# Nanobody variants against the NXF3 NTF2 domain

The target is the NTF2 domain of human nuclear RNA export factor 3 (NXF3).

Target sequence: LVLQFLQQYYLIYDSGDRQGLLSAYHDEACFSLSIPFNPEDSAPSSFCKFFKDSRNIKILKDPYLRGELLKHTKLDIVDSLSALPKTQHDLSSFLVDMWYQTEWMLCFSVNGVFKEVEGQSQGSVLAFTRTFIATPGSSSSLCIVNDKLFV

Starting nanobody, numbered sequentially along its chain: EVQLVESGGGLVQPGGSLRLSCAASGFTFSTYYMSWVRQAPGKGLEWIGRIELDGSTNYNPSLKSLVTISRDNSKNTLYLQMNSLRAEDTATYYCARSDPFNFDPYSLDYDYWGQGTTVTVSS

Co-folded model of the target and the binder:
Amino acid sequence: LVLQFLQQYYLIYDSGDRQGLLSAYHDEACFSLSIPFNPEDSAPSSFCKFFKDSRNIKILKDPYLRGELLKHTKLDIVDSLSALPKTQHDLSSFLVDMWYQTEWMLCFSVNGVFKEVEGQSQGSVLAFTRTFIATPGSSSSLCIVNDKLFV
Amino acid sequence: EVQLVESGGGLVQPGGSLRLSCAASGFTFSTYYMSWVRQAPGKGLEWIGRIELDGSTNYNPSLKSLVTISRDNSKNTLYLQMNSLRAEDTATYYCARSDPFNFDPYSLDYDYWGQGTTVTVSS
Repeated sequence: LVLQFLQQYYLIYDSGDRQGLLSAYHDEACFSLSIPFNPEDSAPSSFCKFFKDSRNIKILKDPYLRGELLKHTKLDIVDSLSALPKTQHDLSSFLVDMWYQTEWMLCFSVNGVFKEVEGQSQGSVLAFTRTFIATPGSSSSLCIVNDKLFV
Repeated sequence: EVQLVESGGGLVQPGGSLRLSCAASGFTFSTYYMSWVRQAPGKGLEWIGRIELDGSTNYNPSLKSLVTISRDNSKNTLYLQMNSLRAEDTATYYCARSDPFNFDPYSLDYDYWGQGTTVTVSS
């Protein structure tokens, strides 16, 4: 189930049209993005311009501001994902760790790599870690309640 | 805007064959499950089958020997090949788009439908 979900998720994510991800998210889902603290110490990437949208702990010392950077509602989440750079994920690189499972909740993490597919950083390989909290959906699928992306 | 436009319907004699097409636009066709459904006059909806993203298919068992569903992602087109048609196959045929995270191939919960194309099987 989780592997089938991830295959479909990243097929749509990498398609260049992320609107199909809307139904993967619960109406009240939350999303956050974290990027390395110091862009000067990182290889150039198209993710550098999203540094101000990061919920990195070293940047966000005010708990109330951390709440404001959290994306919630599936519309806001998909809009935010659509603004991120175009990618090509290497699904064979994925390491999936399911660390919590009940009848109502699945918690799993994905570690892997992707390529940037346009811009000056085209061809660059970036590592990511993504943590999902999901509930079983109708029709043998998952419904994301929480999505934390670390790039 | 999402559009699904069926074509290829018409009058055919019993025992004949017909291929229906469904032209899709307004979305990334290759990332969606697509289905064919029909409705005979005065009857309810009858599921024909669904084609997966990799081209594999799931068919209504009662129709499996009569139909073949295929897709051409480069043309954004879904196809239904029907053979050995009978009078009872007279119906309006619809293509429909499934939610991409609806993994149940037998679900009739579609988010977009075409207008339909009418097939009449008669001598």

All structures here are computed models, and all binding outcomes are predicted from them rather than measured.

## 1. T31F and Y33S

In the binder's CDR1, T31 makes a backbone hydrogen bond to target Q8 and rests against target L11 and I12, while Y33 grazes Q8. How does the T31F, Y33S variant compare with its parent, the starting design?

Its predicted affinity falls short. F31 keeps the hydrogen bond and L11 but trades I12 for target S15, and S33 has no lasting contact. Binder T28 and P100 lose hydrogen bonds to target D17 and Q8, respectively. Neither replacement can be blamed alone, and both are dropped.

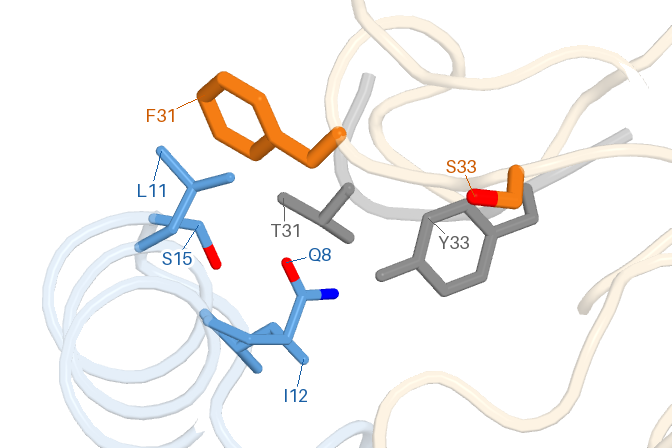
T31F and Y33S with target Q8, L11, I12 and S15, showing old side chains in gray, new ones in orange and target residues in blue. Throughout, dashed lines are the polar contacts of just the one model drawn; the text follows the consensus of the predictions, so the two can differ.

## 2. L53N

Binder L53, in CDR2, only brushes target Q8 and L11. Does L53N tend to improve or spoil binding?

It is predicted to spoil it slightly, so L53 stays. N53 lies against L11, and binder Y33 and P100 against Q8, but P100 loses its backbone hydrogen bond to Q8. Placing a polar amide beside a leucine may carry a small cost.

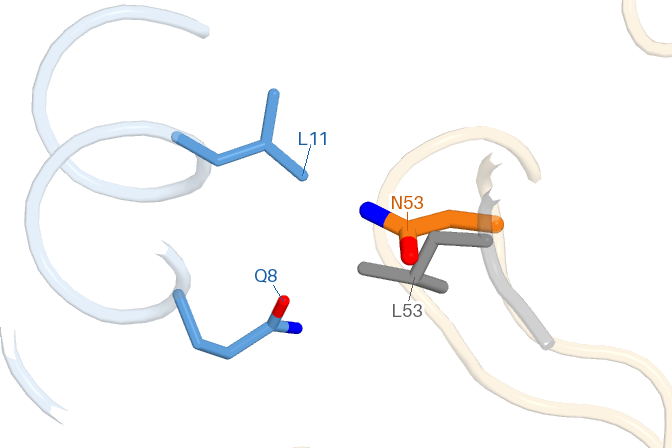
L53N with target Q8 and L11.

## 3. F101L

Consider F101L in CDR3, where the binder's phenylalanine nestles among the target's helical residues F5, Q8, Y9, I12, L21 and A24. Does it raise, lower or preserve binding?

It lowers predicted binding sharply and is discarded. The variant cannot be placed reliably on the target, so its contacts are uncertain. Leucine probably cannot fill this largely hydrophobic pocket as a broad aromatic ring does.

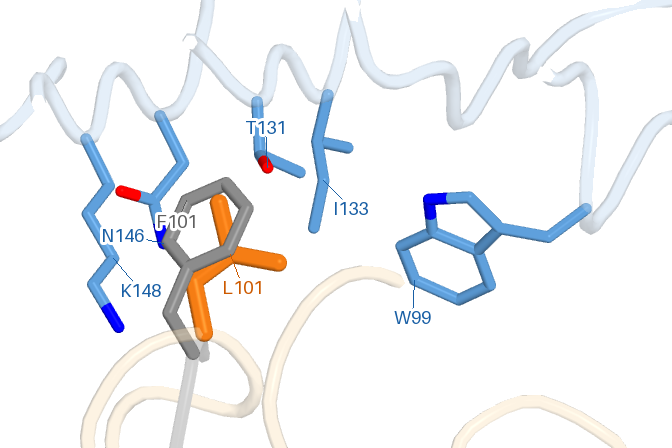
F101L, with the parent overlaid on the variant's pose and target W99, T131, I133, N146 and K148 drawn.

## 4. T31V and D99N

Binder T31 sits against target L11 and I12, and binder D99, in CDR3, hydrogen-bonds to target S23. Is the T31V, D99N variant a stronger binder than the parent?

Yes, it is predicted to be stronger, and it becomes the parent. V31 retains L11 and the backbone bond to target Q8, while N99 only skims S23. Binder Y32 now meets I12, and binder T28 and P100 exchange hydrogen bonds for packing contacts. Swapping threonine's hydroxyl for a methyl may suit the nonpolar helix surface, though this variant cannot separate the two replacements.

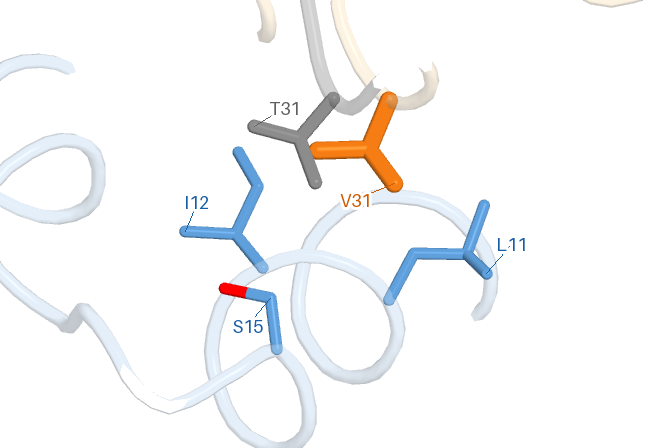
T31V with target L11, I12 and S15.

## 5. D111E

In the new parent, D111 of CDR3 hydrogen-bonds to target S23. Should D111E be considered a downgrade?

No, the prediction is essentially a lateral move, and D111 stays. E111 makes the same bond, although binder T28 loses contact with target S15. Either length of acidic side chain seems able to reach S23.

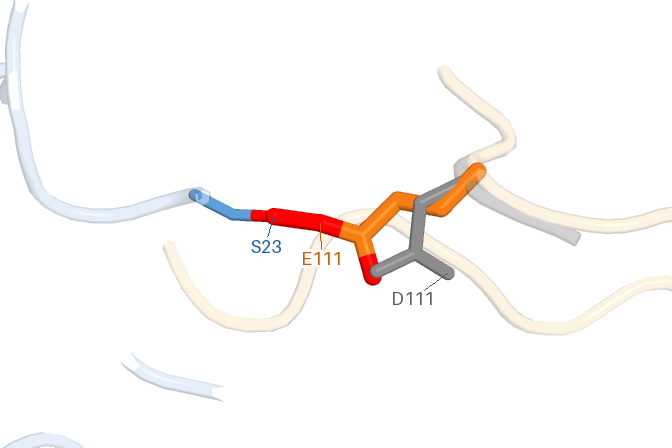
D111E with target S23.

## 6. L53V

Binder L53 lies just within reach of target Q8 and L11. How does the L53V variant compare with the parent in affinity?

The two match closely in the prediction, and the parent stands. V53 settles against L11, binder V31 adds target I12 and S15, and binder Y32 hydrogen-bonds to the backbone of target G20. These extra contacts bring no evident benefit.

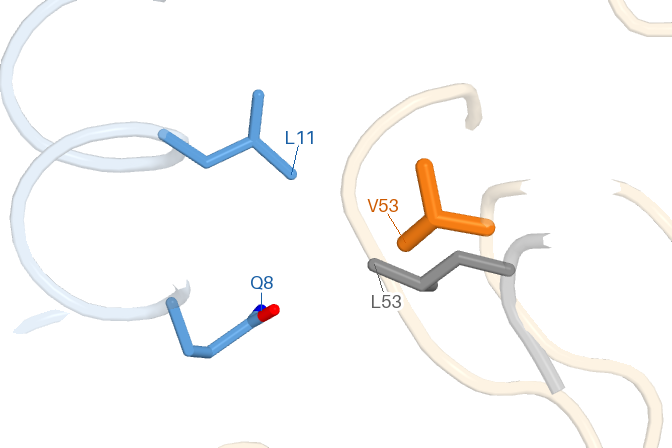
L53V with target Q8 and L11.

## 7. F101T

Binder F101 is surrounded by target F5, Q8, Y9, I12, L21, S23 and A24. Is F101T likely to improve or spoil binding?

It spoils predicted binding badly, so F101 stays. T101 touches target F5, A24 and L142 and hydrogen-bonds with the L142 backbone, but loses the rest of the pocket. As with leucine, the likely problem is the space the ring leaves empty.

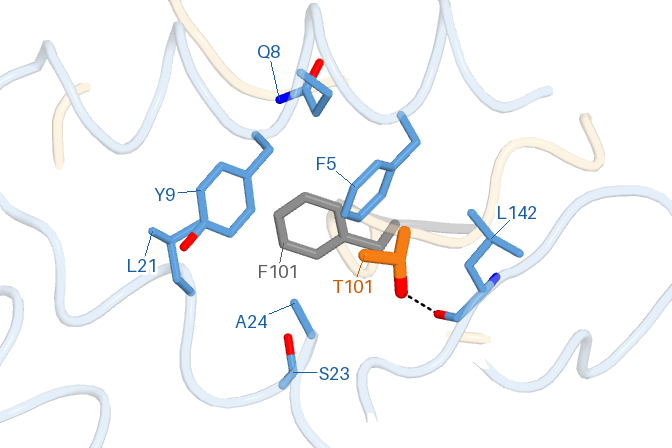
F101T with target F5, Q8, Y9, L21, S23, A24 and L142.

## 8. T28S

Consider T28S in CDR1, where the binder's threonine leans on target S15. Does binding rise, fall or hold?

It holds in the model, and the parent is unchanged. S28 hardly reaches S15, binder V31 gains target I12, and binder D111 loses its bond to target S23. The threonine methyl appears to matter little.

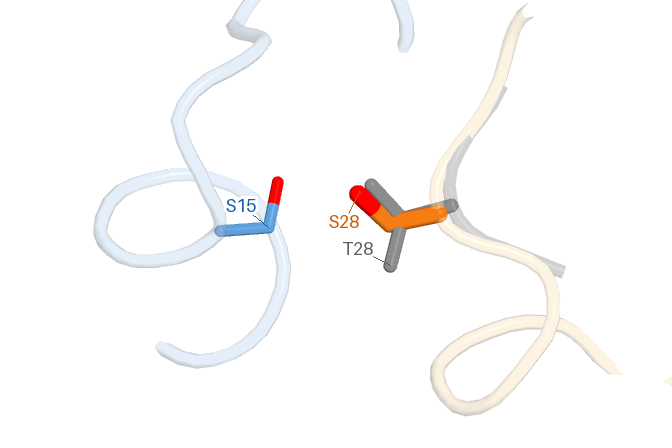
T28S with target S15.

## 9. F27H

Binder F27, in CDR1, makes only glancing contact with D17 in a target loop. Is the F27H variant a stronger binder than the parent?

No, it is predicted to be equivalent and is not carried forward. H27 is just as marginal to D17, which may explain why a more polar ring makes little difference.

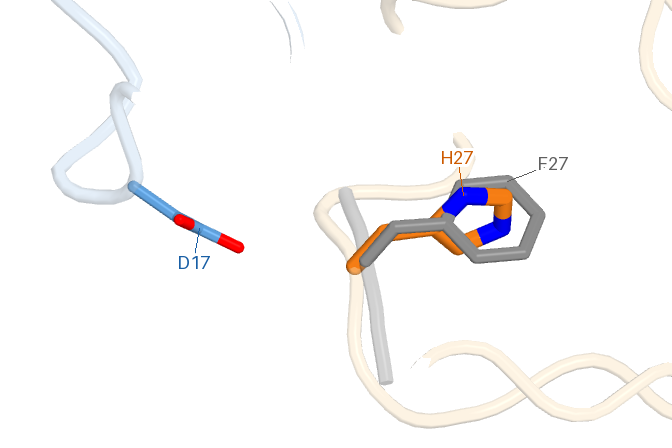
F27H with target D17.

## 10. V31I

Binder V31 touches target L11 and makes a backbone hydrogen bond to target Q8. Is V31I a downgrade?

No, it is a slight predicted upgrade and becomes the parent. I31 keeps both contacts and adds target I12, while binder T28 leaves target S15. The extra carbon may cover the hydrophobic patch a little better.

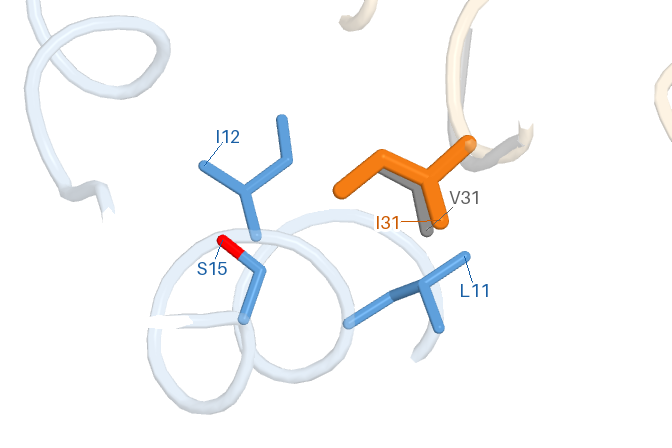
V31I with target L11, I12 and S15.

## 11. Y33F

Binder Y33 just grazes target Q8. How does the Y33F variant measure up to the parent?

It slightly outperforms it in predicted affinity and becomes the parent, keeping I31 and N99. F33, which lacks the tyrosine hydroxyl, has no persistent contact with the target, so contacts do not explain the gain.

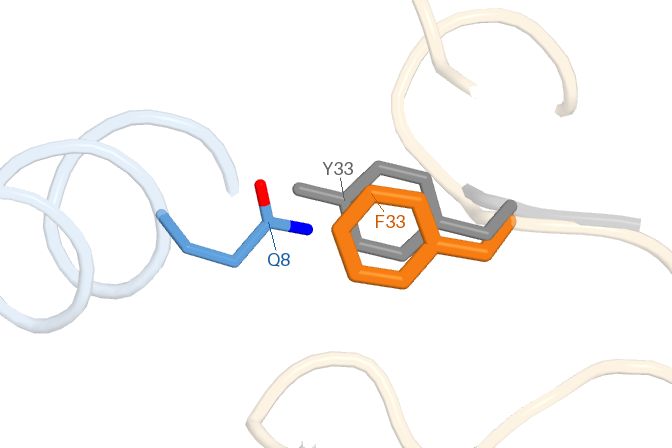
Y33F with target Q8.

## 12. I31V

Binder I31 covers target L11 and I12 and bonds through its backbone to target Q8. With binder F33 in place, does I31V improve or spoil binding?

It seems to do neither in the prediction, and I31 stays. V31 keeps all three contacts, binder T28 regains target S15, and binder D111 loses its bond to target S23. Any advantage of isoleucine over valine is probably small.

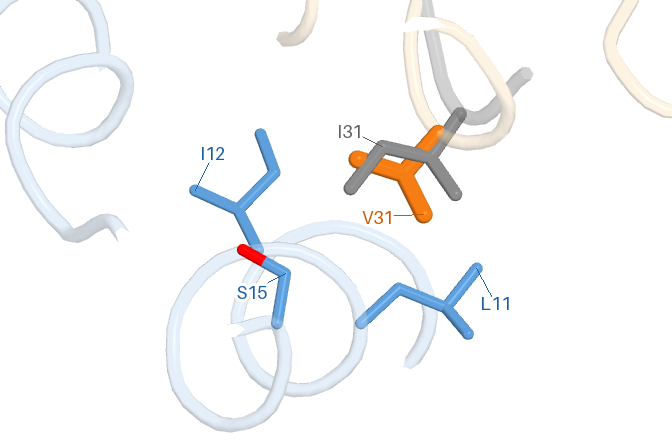
I31V with target L11, I12 and S15.

## 13. L53V alongside I31 and F33

Consider L53V in the present parent, whose leucine still only brushes target Q8 and L11. Does it raise, lower or preserve binding?

It lowers predicted binding and is dropped. V53 now has no stable target contact, although binder N102 gains a hydrogen bond to target S139. This replacement is neutral in variant 6, so the changes at binder positions 31 and 33 may affect whether the shorter side chain reaches L11.

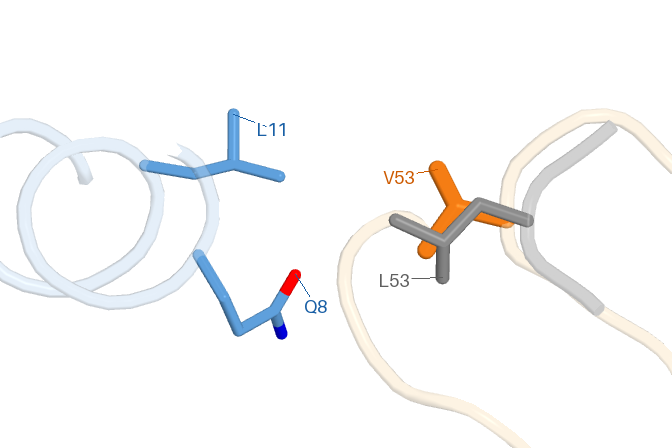
L53V with target Q8 and L11.

## 14. I31T

Binder I31 lies across target L11 and I12. Does the I31T variant bind more strongly than the parent?

No, it is predicted to be far weaker, so I31 stays. T31 keeps L11 and the backbone bond to target Q8 but loses I12. Binder Y32 also loses target I12 and G20, and binder D111 its bond to target S23, with a few new contacts elsewhere failing to compensate. Since the similarly sized valine is tolerated, the likely cause is a hydroxyl against a nonpolar patch.

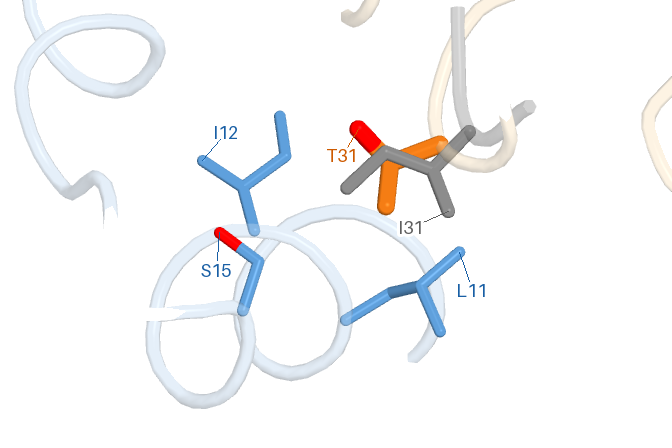
I31T with target L11, I12 and S15.

## 15. D104H

Binder D104, in CDR3, hydrogen-bonds to S139 in a target loop. Should D104H count as a downgrade?

Yes, it is a predicted downgrade, and D104 stays. H104 touches S139 without the hydrogen bond, and binder Y32 loses target G20. The compact carboxylate is probably the better partner for this serine.

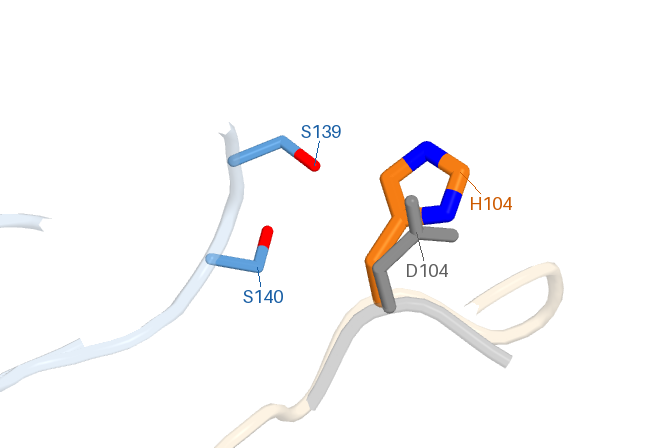
D104H with target S139 and S140.

## 16. F103L

Binder F103, in CDR3, spreads over target L1, Q4, F5, Q8 and S140, and its backbone hydrogen-bonds to that of S140. How does the F103L variant compare with the parent?

It falls short in predicted affinity and is not kept. L103 retains Q4, S140 and the backbone bond but loses L1, F5 and Q8. Binder I31 loses its bond to Q8, and binder P100 its contacts with Q8 and target S23. Leucine seems too small to bridge the target's helix and loop as fully as the ring.

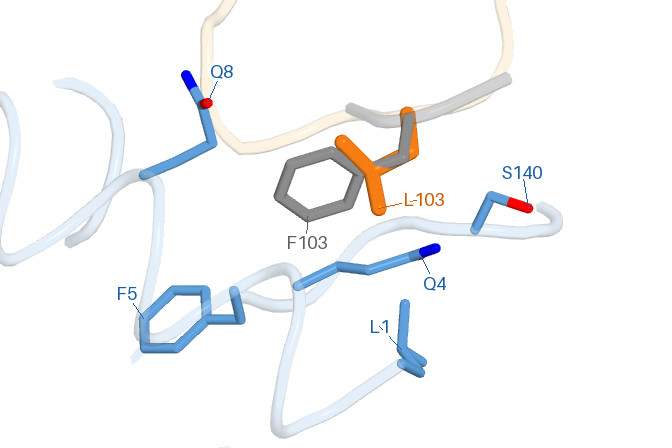
F103L with target L1, Q4, F5, Q8 and S140.

## What the target wants from a binder

The best design is variant 11, which differs from the start by T31I, Y33F and D99N. It is predicted to bind far better than the start, and its interface is modeled with confidence.

Final sequence: EVQLVESGGGLVQPGGSLRLSCAASGFTFSIYFMSWVRQAPGKGLEWIGRIELDGSTNYNPSLKSLVTISRDNSKNTLYLQMNSLRAEDTATYYCARSNPFNFDPYSLDYDYWGQGTTVTVSS

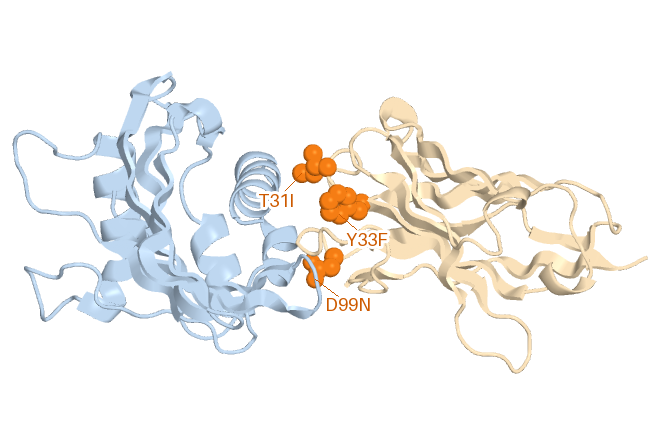
The final complex, with the target pale blue, the binder pale orange and side chains that differ from the start as orange spheres.

The predictions favor two aromatic anchors in the binder's CDR3. F101 fills the pocket around target F5, Y9, I12, L21 and A24, while F103 spans the helix at target Q4 to Q8 and the loop at S140. Their backbones also hydrogen-bond to target L142 and S140, respectively. Around them, binder Y32 and P100 rest on target I12, and the acidic D104 and D111 hydrogen-bond to target S139 and S23.

At binder position 31, the predictions favor isoleucine or valine against target L11 and I12. Phenylalanine has a slight edge over tyrosine at binder position 33, and leucine is the safest residue tried at 53. Binder positions 27, 28 and 111 tolerate the replacements tried, while the separate effect of D99N is unknown.

The changes predicted to be most worth avoiding in the binder are smaller, nonaromatic side chains at 101 or 103, polar threonine at 31, and histidine in place of the aspartate at 104.